User: Which surface of the target does this minibinder cover? The target is a VapC toxin family PIN domain ribonuclease from Spirochaetales.

Target sequence: MTYFLDTNIISYLLKGDERLKAIIADKLLQGDKVMIPRVAYYEIERGLLAKGAVSKIHRFKTWASLLGTVSLSDETLEIASQIYSDLSRKGLIIEDDDIFISATALKHNAVIVTNNENHLSRIENLKIENWTKG

Starting binder sequence: MTEQEERKAAIRQVFELAGVDSEDSFVVRQLADLMEENPDFARFVEASVPRLKVTREAAEGGGSDEARRAYEAAQQAWRNGAAYFRLMAPN

The predicted pose of the binder on its target:
């Protein structure tokens, strides 16, 4: 199985959330892929740079190097445009960053790991798990 | 060459064999430090080298689908194991 971590989940990992670490460790031992979408990478990096958090940036880059990242492609952007159009017709609002991360997951048939499943559940066919819940 | 330089060289070697970009000197240093701190990780790094060498050579030498899958499995085992050890480390 392939899992994509959203920005909030990565933030919890960087803060040392022990429950999240245990779940990730179990997935890694089972041979699953746990990856970071480059949009989430950008969001973490920009926030750490703005704070001058050099040590955290280096730790985050080590995590990203080991887990692996997933780039935004032209096909992914086409999927993102379709998601936006579908949500817009329904009068629903979702942030662009969430649309991009979700489009990346749909393209790769991956599961989005998030603590905001109510928000993302508006996107059709998206596989969602919340590892911050028992 | 110092022991720490040897550890960094081993990390660069395993990155190269696994097809991972190893130009970030800070990542290499953090993993070399982890080798010093955790003998099980050091053994994992050392064991990963021959597995990656053998499977990569088989995949490149006119390789079958089976040989390519073995190399991909070795690459993934390196990524997952290294991430696991880093995850379980203090800090």
């Amino acid at each position: 199985m392939t899992y994509f971590l959203d920005t909030n989940i990565i933030s919890y990992l960087l803060k040392g959330d022990e429950r999240l670490k245990a779940i990730i460790a179990d997935k890694l031992l089972q041979g699953d892929k746990v990856m970071i979408p480059r949009v989430a990478y950008y969001e973490i990096e920009r926030g750490l740079l703005a704070k001058g958090a050099v040590s955290k940036i280096h730790r985050f880059k080590t995590w990203a190097s080991l887990l692996g990242t997933v780039s935004l492609s032209d096909e992914t952007l086409e999927i993102a445009s379709q998601i936006y159009s579908d949500l817009s017709r329904k009068g629903l609002i979702i942030e662009d960053d969430d649309i991009f991360i979700s489009a990346t997951a749909l393209k790769h048939n991956a599961v989005i790991v998030t603590n905001n499943e109510n928000h993302l559940s508006r996107i059709e066919n998206l596989k969602i798990e919340n590892w911050t819940k028992g | 060459m110092t022991e720490q330089e040897e550890r960094k060289a081993a990390i660069r070697q395993v990155f190269e064999l696994a097809g991972v970009d190893s130009e970030d000197s800070f990542v290499v240093r953090q993993l070399a430090d982890l080798m010093e701190e955790n003998p099980d990780f050091a053994r994992f790094v050392e064991a990963s080298v021959p597995r990656l060498k053998v499977t990569r050579e088989a995949a490149e030498g006119g390789g079958s689908d089976e040989a390519r899958r073995a190399y991909e499995a070795a690459q993934q085992a390196w990524r997952n194991g290294a991430a696991y050890f880093r995850l379980m480390a203090p800090n």

Advisor: It covers a mostly helical patch, where the target's Ile24, Ala25, Leu28, Leu29, Trp63, Leu66 and Leu67 offer nonpolar surface beside the polar Lys21, Lys33, His58, Arg59, Lys61 and Thr62. The binder meets it mainly with helices 2 and 4. Every structure and binding outcome here is computed, not measured. Each round makes substitutions in the working design, the best binder so far, and is compared with it.

User: The first round changes glutamine 76 to leucine and alanine 83 to isoleucine. Gln76 rests against target Lys33, while Ala83 grazes target Leu28, Trp63, Leu66 and Leu67. True or false: this weakens binding.

Advisor: True, predicted binding is far weaker. Ile83 packs against those leucines, but Leu76 has no steady contact, and binder Arg79 and Asn80 lose hydrogen bonds to the backbone of target Ser65 and Asp32. The bulkier isoleucine may displace helix 4.

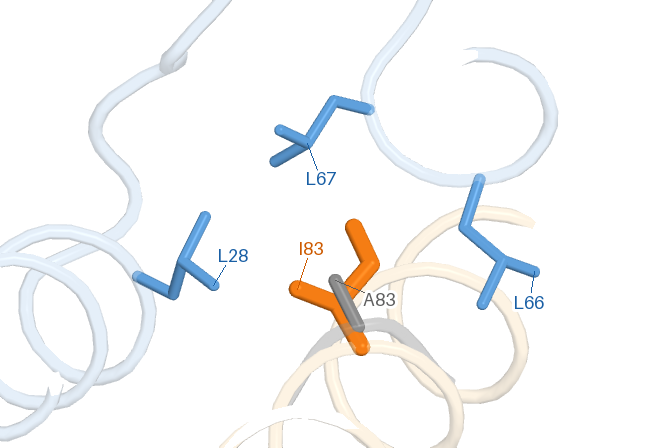
Alanine 83 to isoleucine beside target Leu28, Leu66 and Leu67, with the old side chain gray, the new one orange and target residues blue. In every panel, a dashed line is a polar contact in that particular model; the text counts only contacts that most of the models share.

User: Next are phenylalanine 15 to isoleucine and valine 27 to tyrosine. Phe15 brushes target Ser65 and Leu66; Val27 sits on target Thr62. Is affinity likely to rise or fall?

Advisor: It is predicted to fall. The binder adopts a different pose, with neither new residue steadily touching the target. Tyrosine may be too large for the space by Thr62.

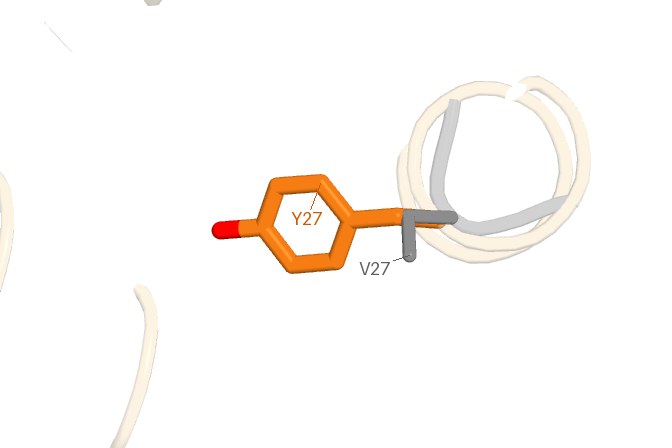
Valine 27 to tyrosine, with the old binder laid onto the new pose and no target residue close enough to draw.

User: Would you expect aspartate 40 to alanine with asparagine 91 to glutamine to destabilise the complex? Asp40 has no steady contact, and Asn91, at the chain's end, only skims target Arg59.

Advisor: No, the complex is likely stabilised, and both substitutions enter the working design. Gln91 hydrogen-bonds to Arg59, plausibly through its longer reach, while Ala40 stays clear of the target. Binder Leu31 gains contact with target Thr62, and binder Arg86 and the Ala83 backbone engage target Trp63.

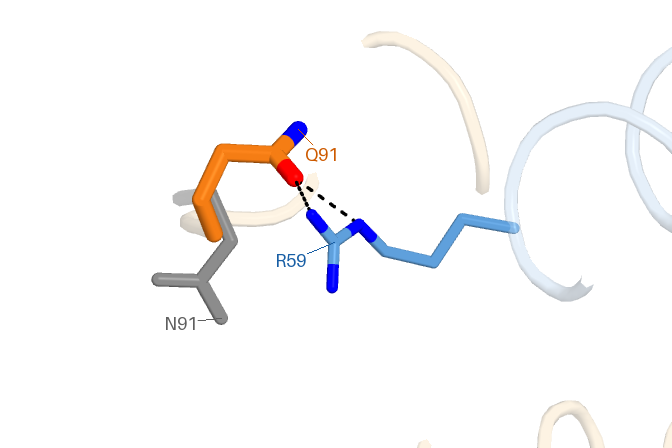
Asparagine 91 to glutamine beside target Arg59.

User: Might proline 39 to glutamate with glutamine 91 to asparagine bind more poorly? Pro39 lies off the interface; Gln91 hydrogen-bonds to target Arg59.

Advisor: Yes, poorer binding is expected. Asn91 hardly reaches Arg59, and binder Leu31 loses target Thr62. That supports the longer amide, although Glu39, which makes no contact, could also matter.

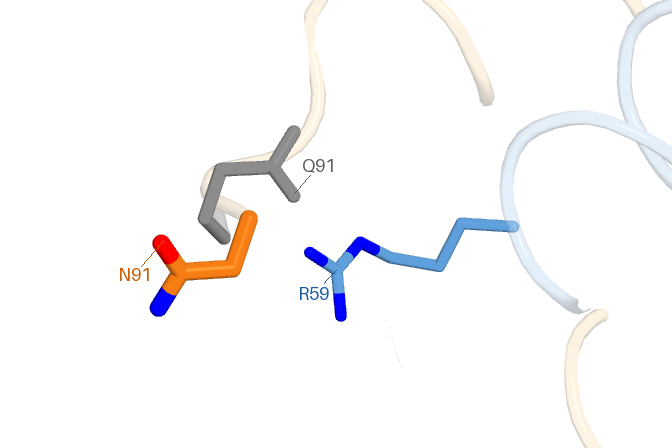
Glutamine 91 to asparagine beside target Arg59.

User: Could phenylalanine 26 to tyrosine with glutamine 91 to tyrosine cost some grip? Phe26 lies against target His58 and Lys61, and Gln91 bonds to target Arg59.

Advisor: Yes, the modelled grip loosens. Tyr26 keeps only His58, and Tyr91 leans on Arg59 without the hydrogen bond. Binder Arg79 also loses its bond to the target Leu66 backbone. The added packing apparently cannot make up for these losses.

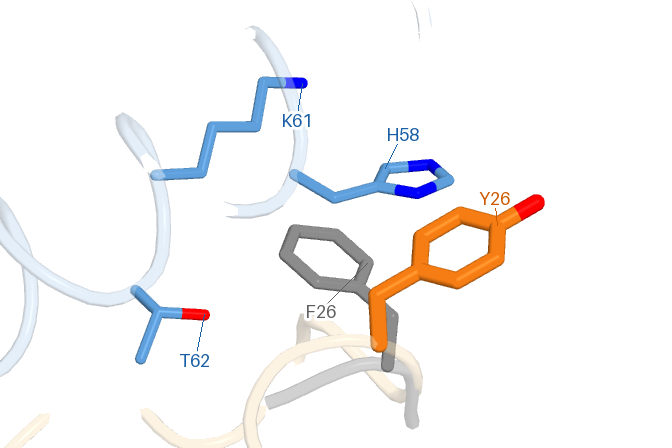
Phenylalanine 26 to tyrosine near target His58, Lys61 and Thr62.

User: Tyr84 covers target Ala25 and Leu29, and Met88 touches target Lys21. True or false: tyrosine 84 to phenylalanine with methionine 88 to arginine weakens binding.

Advisor: True, it is predicted to be much weaker. Phe84 keeps both partners, but Arg88 has no steady contact, and binder Arg79 and Ala83 lose hydrogen bonds to the target. Repulsion between Arg88 and Lys21 is plausible, though the missing hydroxyl at 84 may contribute.

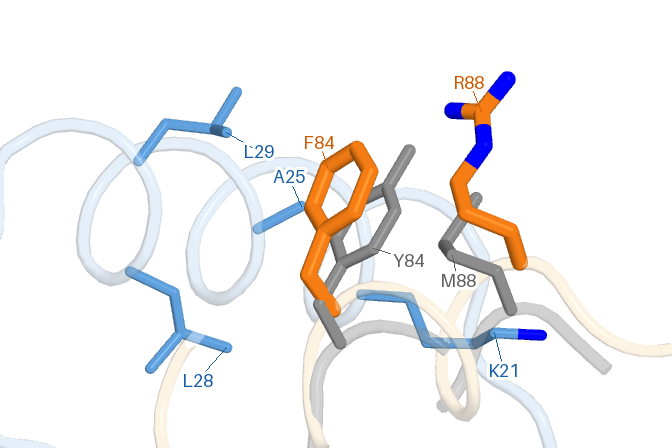
Tyrosine 84 to phenylalanine and methionine 88 to arginine near target Lys21, Ala25, Leu28 and Leu29.

User: Assess leucine 87 to tyrosine with methionine 88 to tryptophan. Leu87 nestles among target Lys21, Ile24, Ala25 and Trp63, and Met88 touches that lysine.

Advisor: It is likely to lose a great deal of affinity. The prediction cannot place the binder reliably, so new contacts are unknown. Large rings may overfill a hollow that suits leucine.

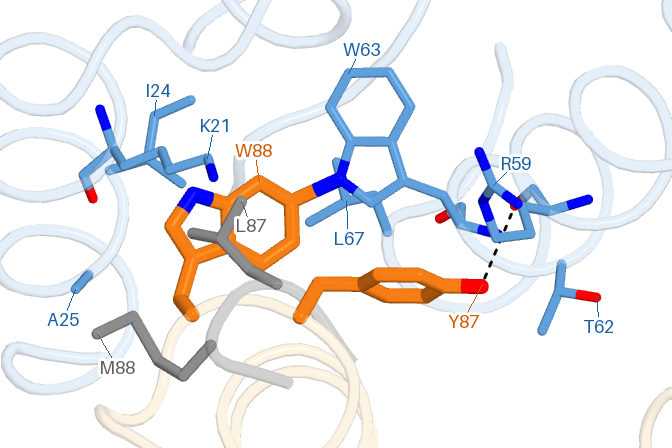
Leucine 87 to tyrosine and methionine 88 to tryptophan near target Lys21, Ile24, Ala25 and Trp63.

User: Would tyrosine 84 to phenylalanine with leucine 87 to tyrosine destabilise the complex? The original residues share target Ala25, with Tyr84 also on target Leu29 and Leu87 on target Lys21, Ile24 and Trp63.

Advisor: Yes, it is likely destabilised severely, with no dependable pose. Phe84 allowed a pose earlier, so suspicion falls on the bulk of Tyr87.

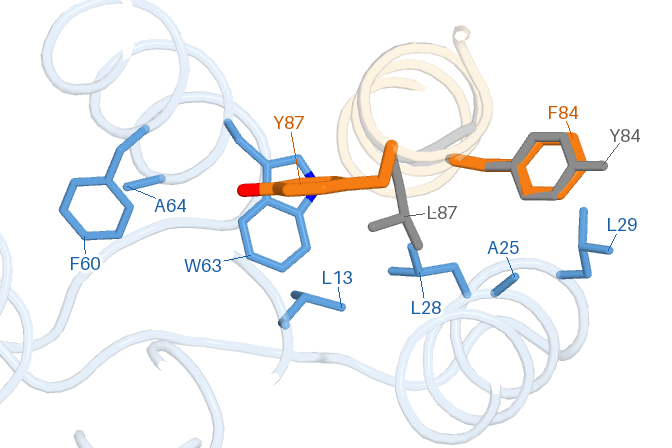
Leucine 87 to tyrosine and tyrosine 84 to phenylalanine, laid onto the earlier pose near target Ala25, Leu28, Leu29 and Trp63.

User: Phe15 now rests on target Leu66, and Phe26 on target His58 and Lys61. Might phenylalanine 15 to leucine with phenylalanine 26 to alanine bind more poorly?

Advisor: No, predicted binding is similar, and the working design stands. Leu15 just grazes Leu66, and Ala26 target Thr62. Binder Gln30 loses its hydrogen bond to Thr62, but binder Val20 and Trp78 gain contact with target Ser65 and Leu66 respectively, perhaps compensating.

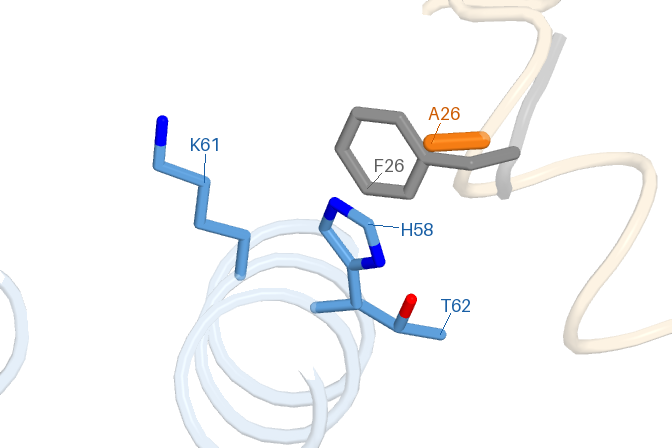
Phenylalanine 26 to alanine near target His58, Lys61 and Thr62.

User: Could glutamine 13 to glutamate with tyrosine 71 to phenylalanine loosen the grip? Neither original residue steadily touches the target.

Advisor: No, the predicted grip tightens, and both join the working design. Neither new residue contacts the target, but binder Trp78 and Arg79 now pack against target Leu66, while binder Met88 leaves target Lys21. The effect seems indirect, and the contacts do not reveal its cause.

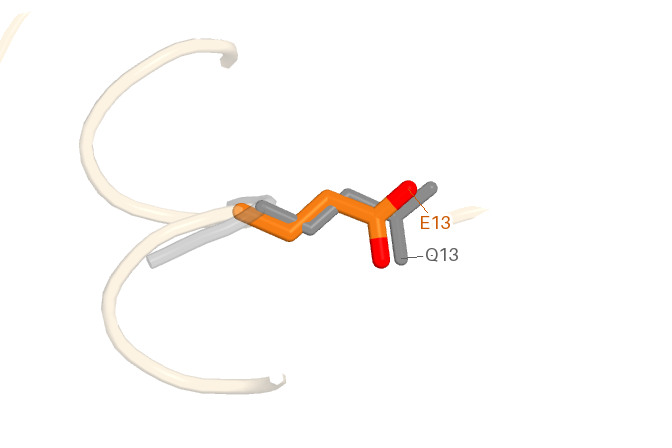
Glutamine 13 to glutamate, with no target residue close enough to draw.

User: Pro50 and Asp65 of the binder also lie off the interface. True or false: proline 50 to glutamate with aspartate 65 to proline weakens binding.

Advisor: True, the computed binding is far weaker. Both positions remain out of contact, yet binder Phe26, Gln30 and Trp78 lose packing on target Lys61, Arg59 and Leu66 respectively. Moving prolines within helices may reshape the scaffold.

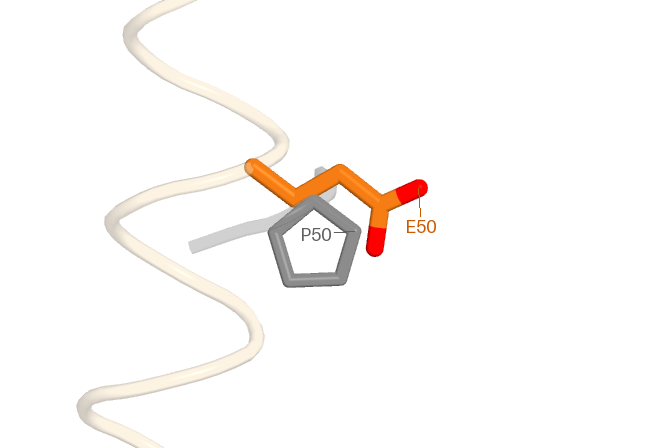
Proline 50 to glutamate, with no target residue close enough to draw.

User: Assess phenylalanine 26 to histidine with leucine 31 to lysine. Phe26 meets target His58 and Lys61; Leu31 meets target Thr62 and Leu66.

Advisor: A large loss of affinity is likely, and no trustworthy pose emerges. Since position 26 tolerated alanine in one pairing, the likelier cause is lysine's charge against nonpolar Leu66.

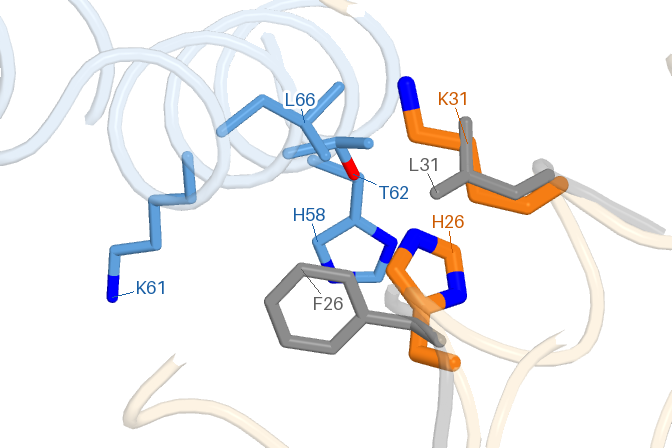
Phenylalanine 26 to histidine and leucine 31 to lysine, laid onto the earlier pose near target His58, Lys61, Thr62 and Leu66.

User: Would you expect tryptophan 78 to phenylalanine with arginine 86 to methionine to destabilise the complex? Both original residues touch target Leu66, and Arg86 also touches target Trp63.

Advisor: No, stability likely stays about the same, so neither is kept. Phe78 loses Leu66, while Met86 spreads across target Arg59, Thr62, Trp63 and Leu66. These effects may cancel, with methionine standing in for arginine's nonpolar stem.

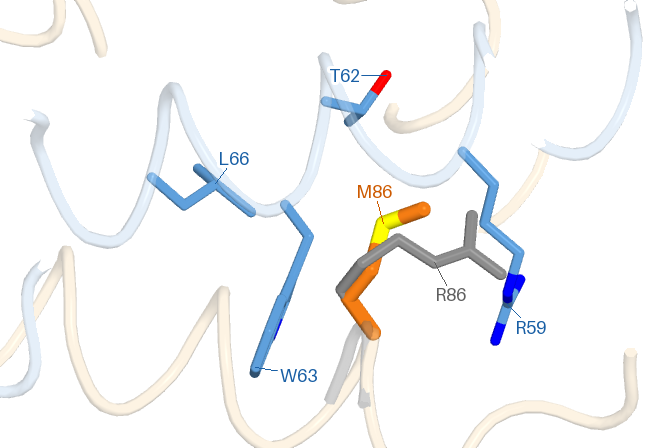
Arginine 86 to methionine near target Arg59, Thr62, Trp63 and Leu66.

User: Might phenylalanine 26 to methionine with valine 27 to leucine bind more poorly? Phe26 contacts target His58 and Lys61, and Val27 target Thr62.

Advisor: Yes, much poorer binding is expected. Met26 retains only His58, while Leu27 adds target Ser65. Binder Gln30 stops packing on target His58 and Arg59, and binder Phe15 leaves target Leu66. As with tyrosine, extra bulk at 27 may shift helix 2.

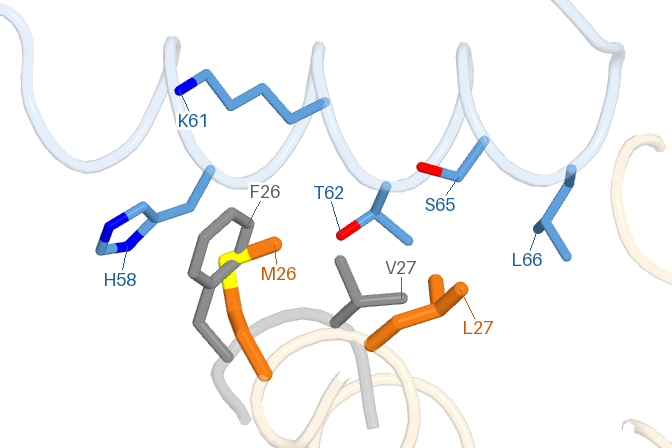
Phenylalanine 26 to methionine and valine 27 to leucine near target His58, Lys61, Thr62 and Ser65.

User: Asn80 packs on target Leu28 and hydrogen-bonds to the backbone of that leucine and target Asp32; Arg86 lies on target Trp63 and Leu66. Could asparagine 80 to isoleucine with arginine 86 to tryptophan cost some grip?

Advisor: Yes, the modelled grip loosens greatly. Ile80 still touches Leu28, but its side chain cannot hydrogen-bond. Trp86 adds target Thr62, and binder Asp24 gains a salt bridge to target Lys61. These gains apparently cannot offset the lost bonds or possible crowding by tryptophan.

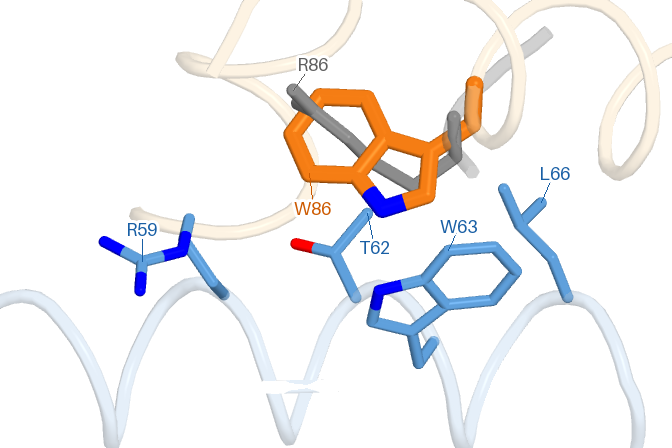
Arginine 86 to tryptophan near target Arg59, Thr62, Trp63 and Leu66.

User: Val27 rests on target Thr62, while Gln30 hydrogen-bonds to it and packs on target His58 and Arg59. True or false: valine 27 to leucine with glutamine 30 to tyrosine weakens binding.

Advisor: True, predicted binding is far weaker. Leu27 extends to target Leu66, but Tyr30 has no steady contact, and binder Leu31 loses Thr62. Both crowding and the missing amide could contribute.

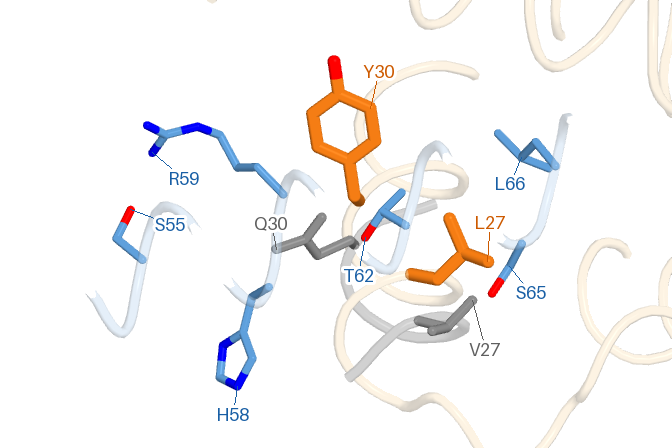
Valine 27 to leucine and glutamine 30 to tyrosine near target His58, Arg59, Thr62 and Leu66.

User: Assess phenylalanine 15 to lysine with leucine 31 to histidine. Both original residues contact target Leu66, and Leu31 also meets target Thr62.

Advisor: Affinity is likely to drop sharply, and the binder's placement becomes uncertain. Polar side chains probably make poor cover for Leu66.

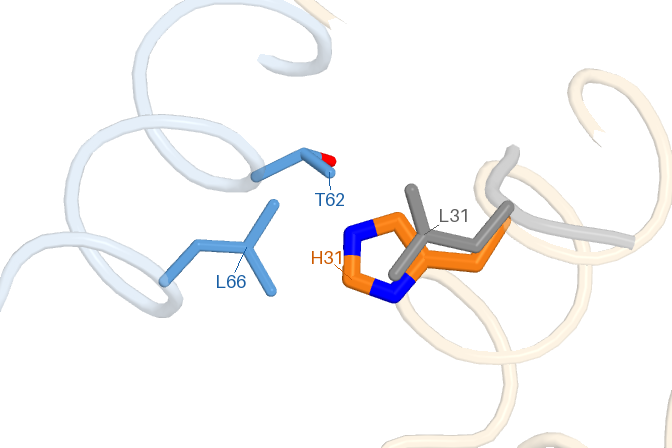
Leucine 31 to histidine, laid onto the earlier pose near target Thr62 and Leu66.

User: Would glutamine 30 to histidine with alanine 82 to serine destabilise the complex? Gln30 engages target His58, Arg59 and Thr62; Ala82 touches target Leu66.

Advisor: Yes, it is likely destabilised. His30 keeps only His58, losing the Thr62 hydrogen bond. Ser82 still touches Leu66, but binder Trp78 and Arg79 stop packing there. A ring may lack glutamine's flexible reach, and serine may suit the nonpolar surroundings less.

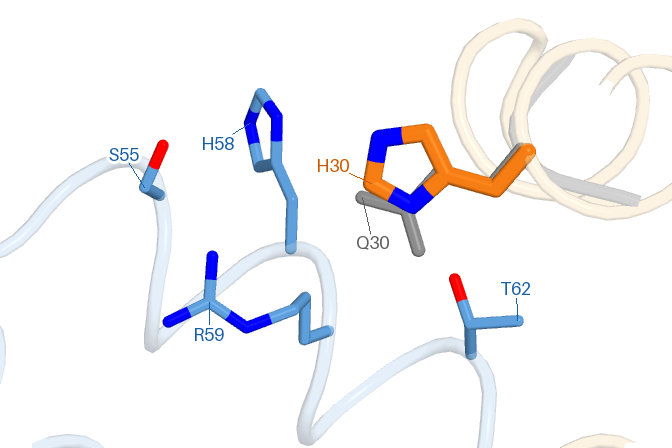
Glutamine 30 to histidine near target Ser55, His58, Arg59 and Thr62.

User: Might leucine 31 to tyrosine with leucine 87 to glutamate bind more poorly? Leu31 covers target Thr62 and Leu66; Leu87 sits among target Lys21, Ile24, Ala25 and Trp63.

Advisor: Yes, far poorer binding is expected, without a credible pose. Glutamate would bring charge into a largely nonpolar hollow, and tyrosine may not fit at 31.

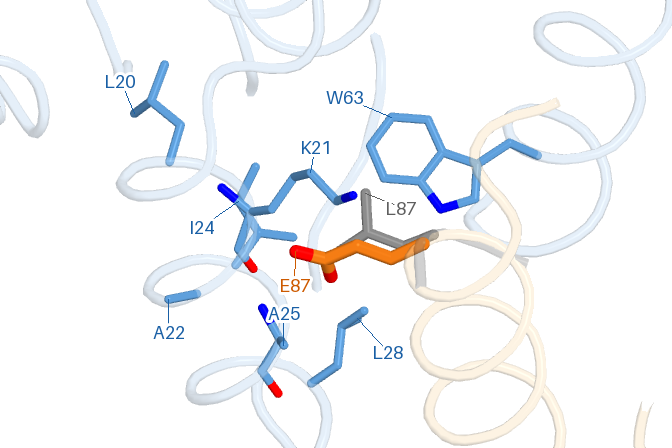
Leucine 87 to glutamate, laid onto the earlier pose near target Lys21, Ile24, Ala25 and Trp63.

User: Which design comes out best, and what does this target want?

Advisor: The best carries glutamine 13 to glutamate, aspartate 40 to alanine, tyrosine 71 to phenylalanine and asparagine 91 to glutamine. It is predicted to bind far better than the start, with a confidently modelled interface.

Final sequence: MTEQEERKAAIREVFELAGVDSEDSFVVRQLADLMEENPAFARFVEASVPRLKVTREAAEGGGSDEARRAFEAAQQAWRNGAAYFRLMAPQ

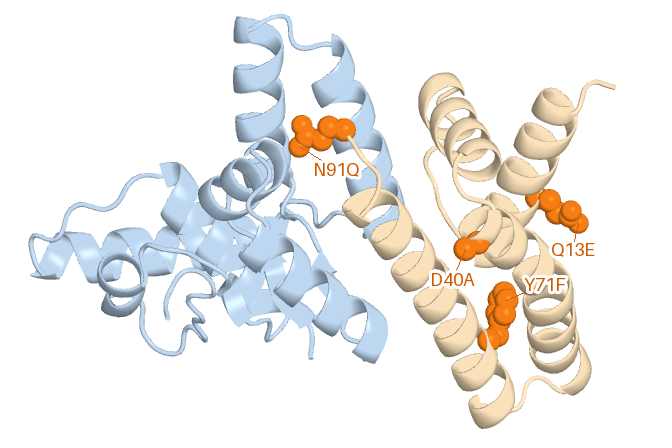
The final complex, with the target pale blue, the binder pale orange and side chains that differ from the start as orange spheres.

Substitutions came in pairs, so individual roles are inferred. The predictions favor leucine at binder position 31, against target Thr62 and Leu66, and at 87, beside target Ile24, Ala25 and Trp63. They favor compact Val27 and Ala83, nonpolar cover around target Leu66, and Tyr84 over target Ala25 and Leu29.

They also favor well-placed amides: binder Gln30 bonding to target Thr62, Asn80 bonding to the backbone of target Leu28 and Asp32, and Gln91 reaching target Arg59, though that last contact appears as packing in the final model. Binder positions 15, 26, 78 and 86 tolerate some substitutions. The things to avoid are charged or aromatic residues at 31 and 87, extra bulk at 27 and 83, rings at 30, and moving helical prolines, even away from the interface.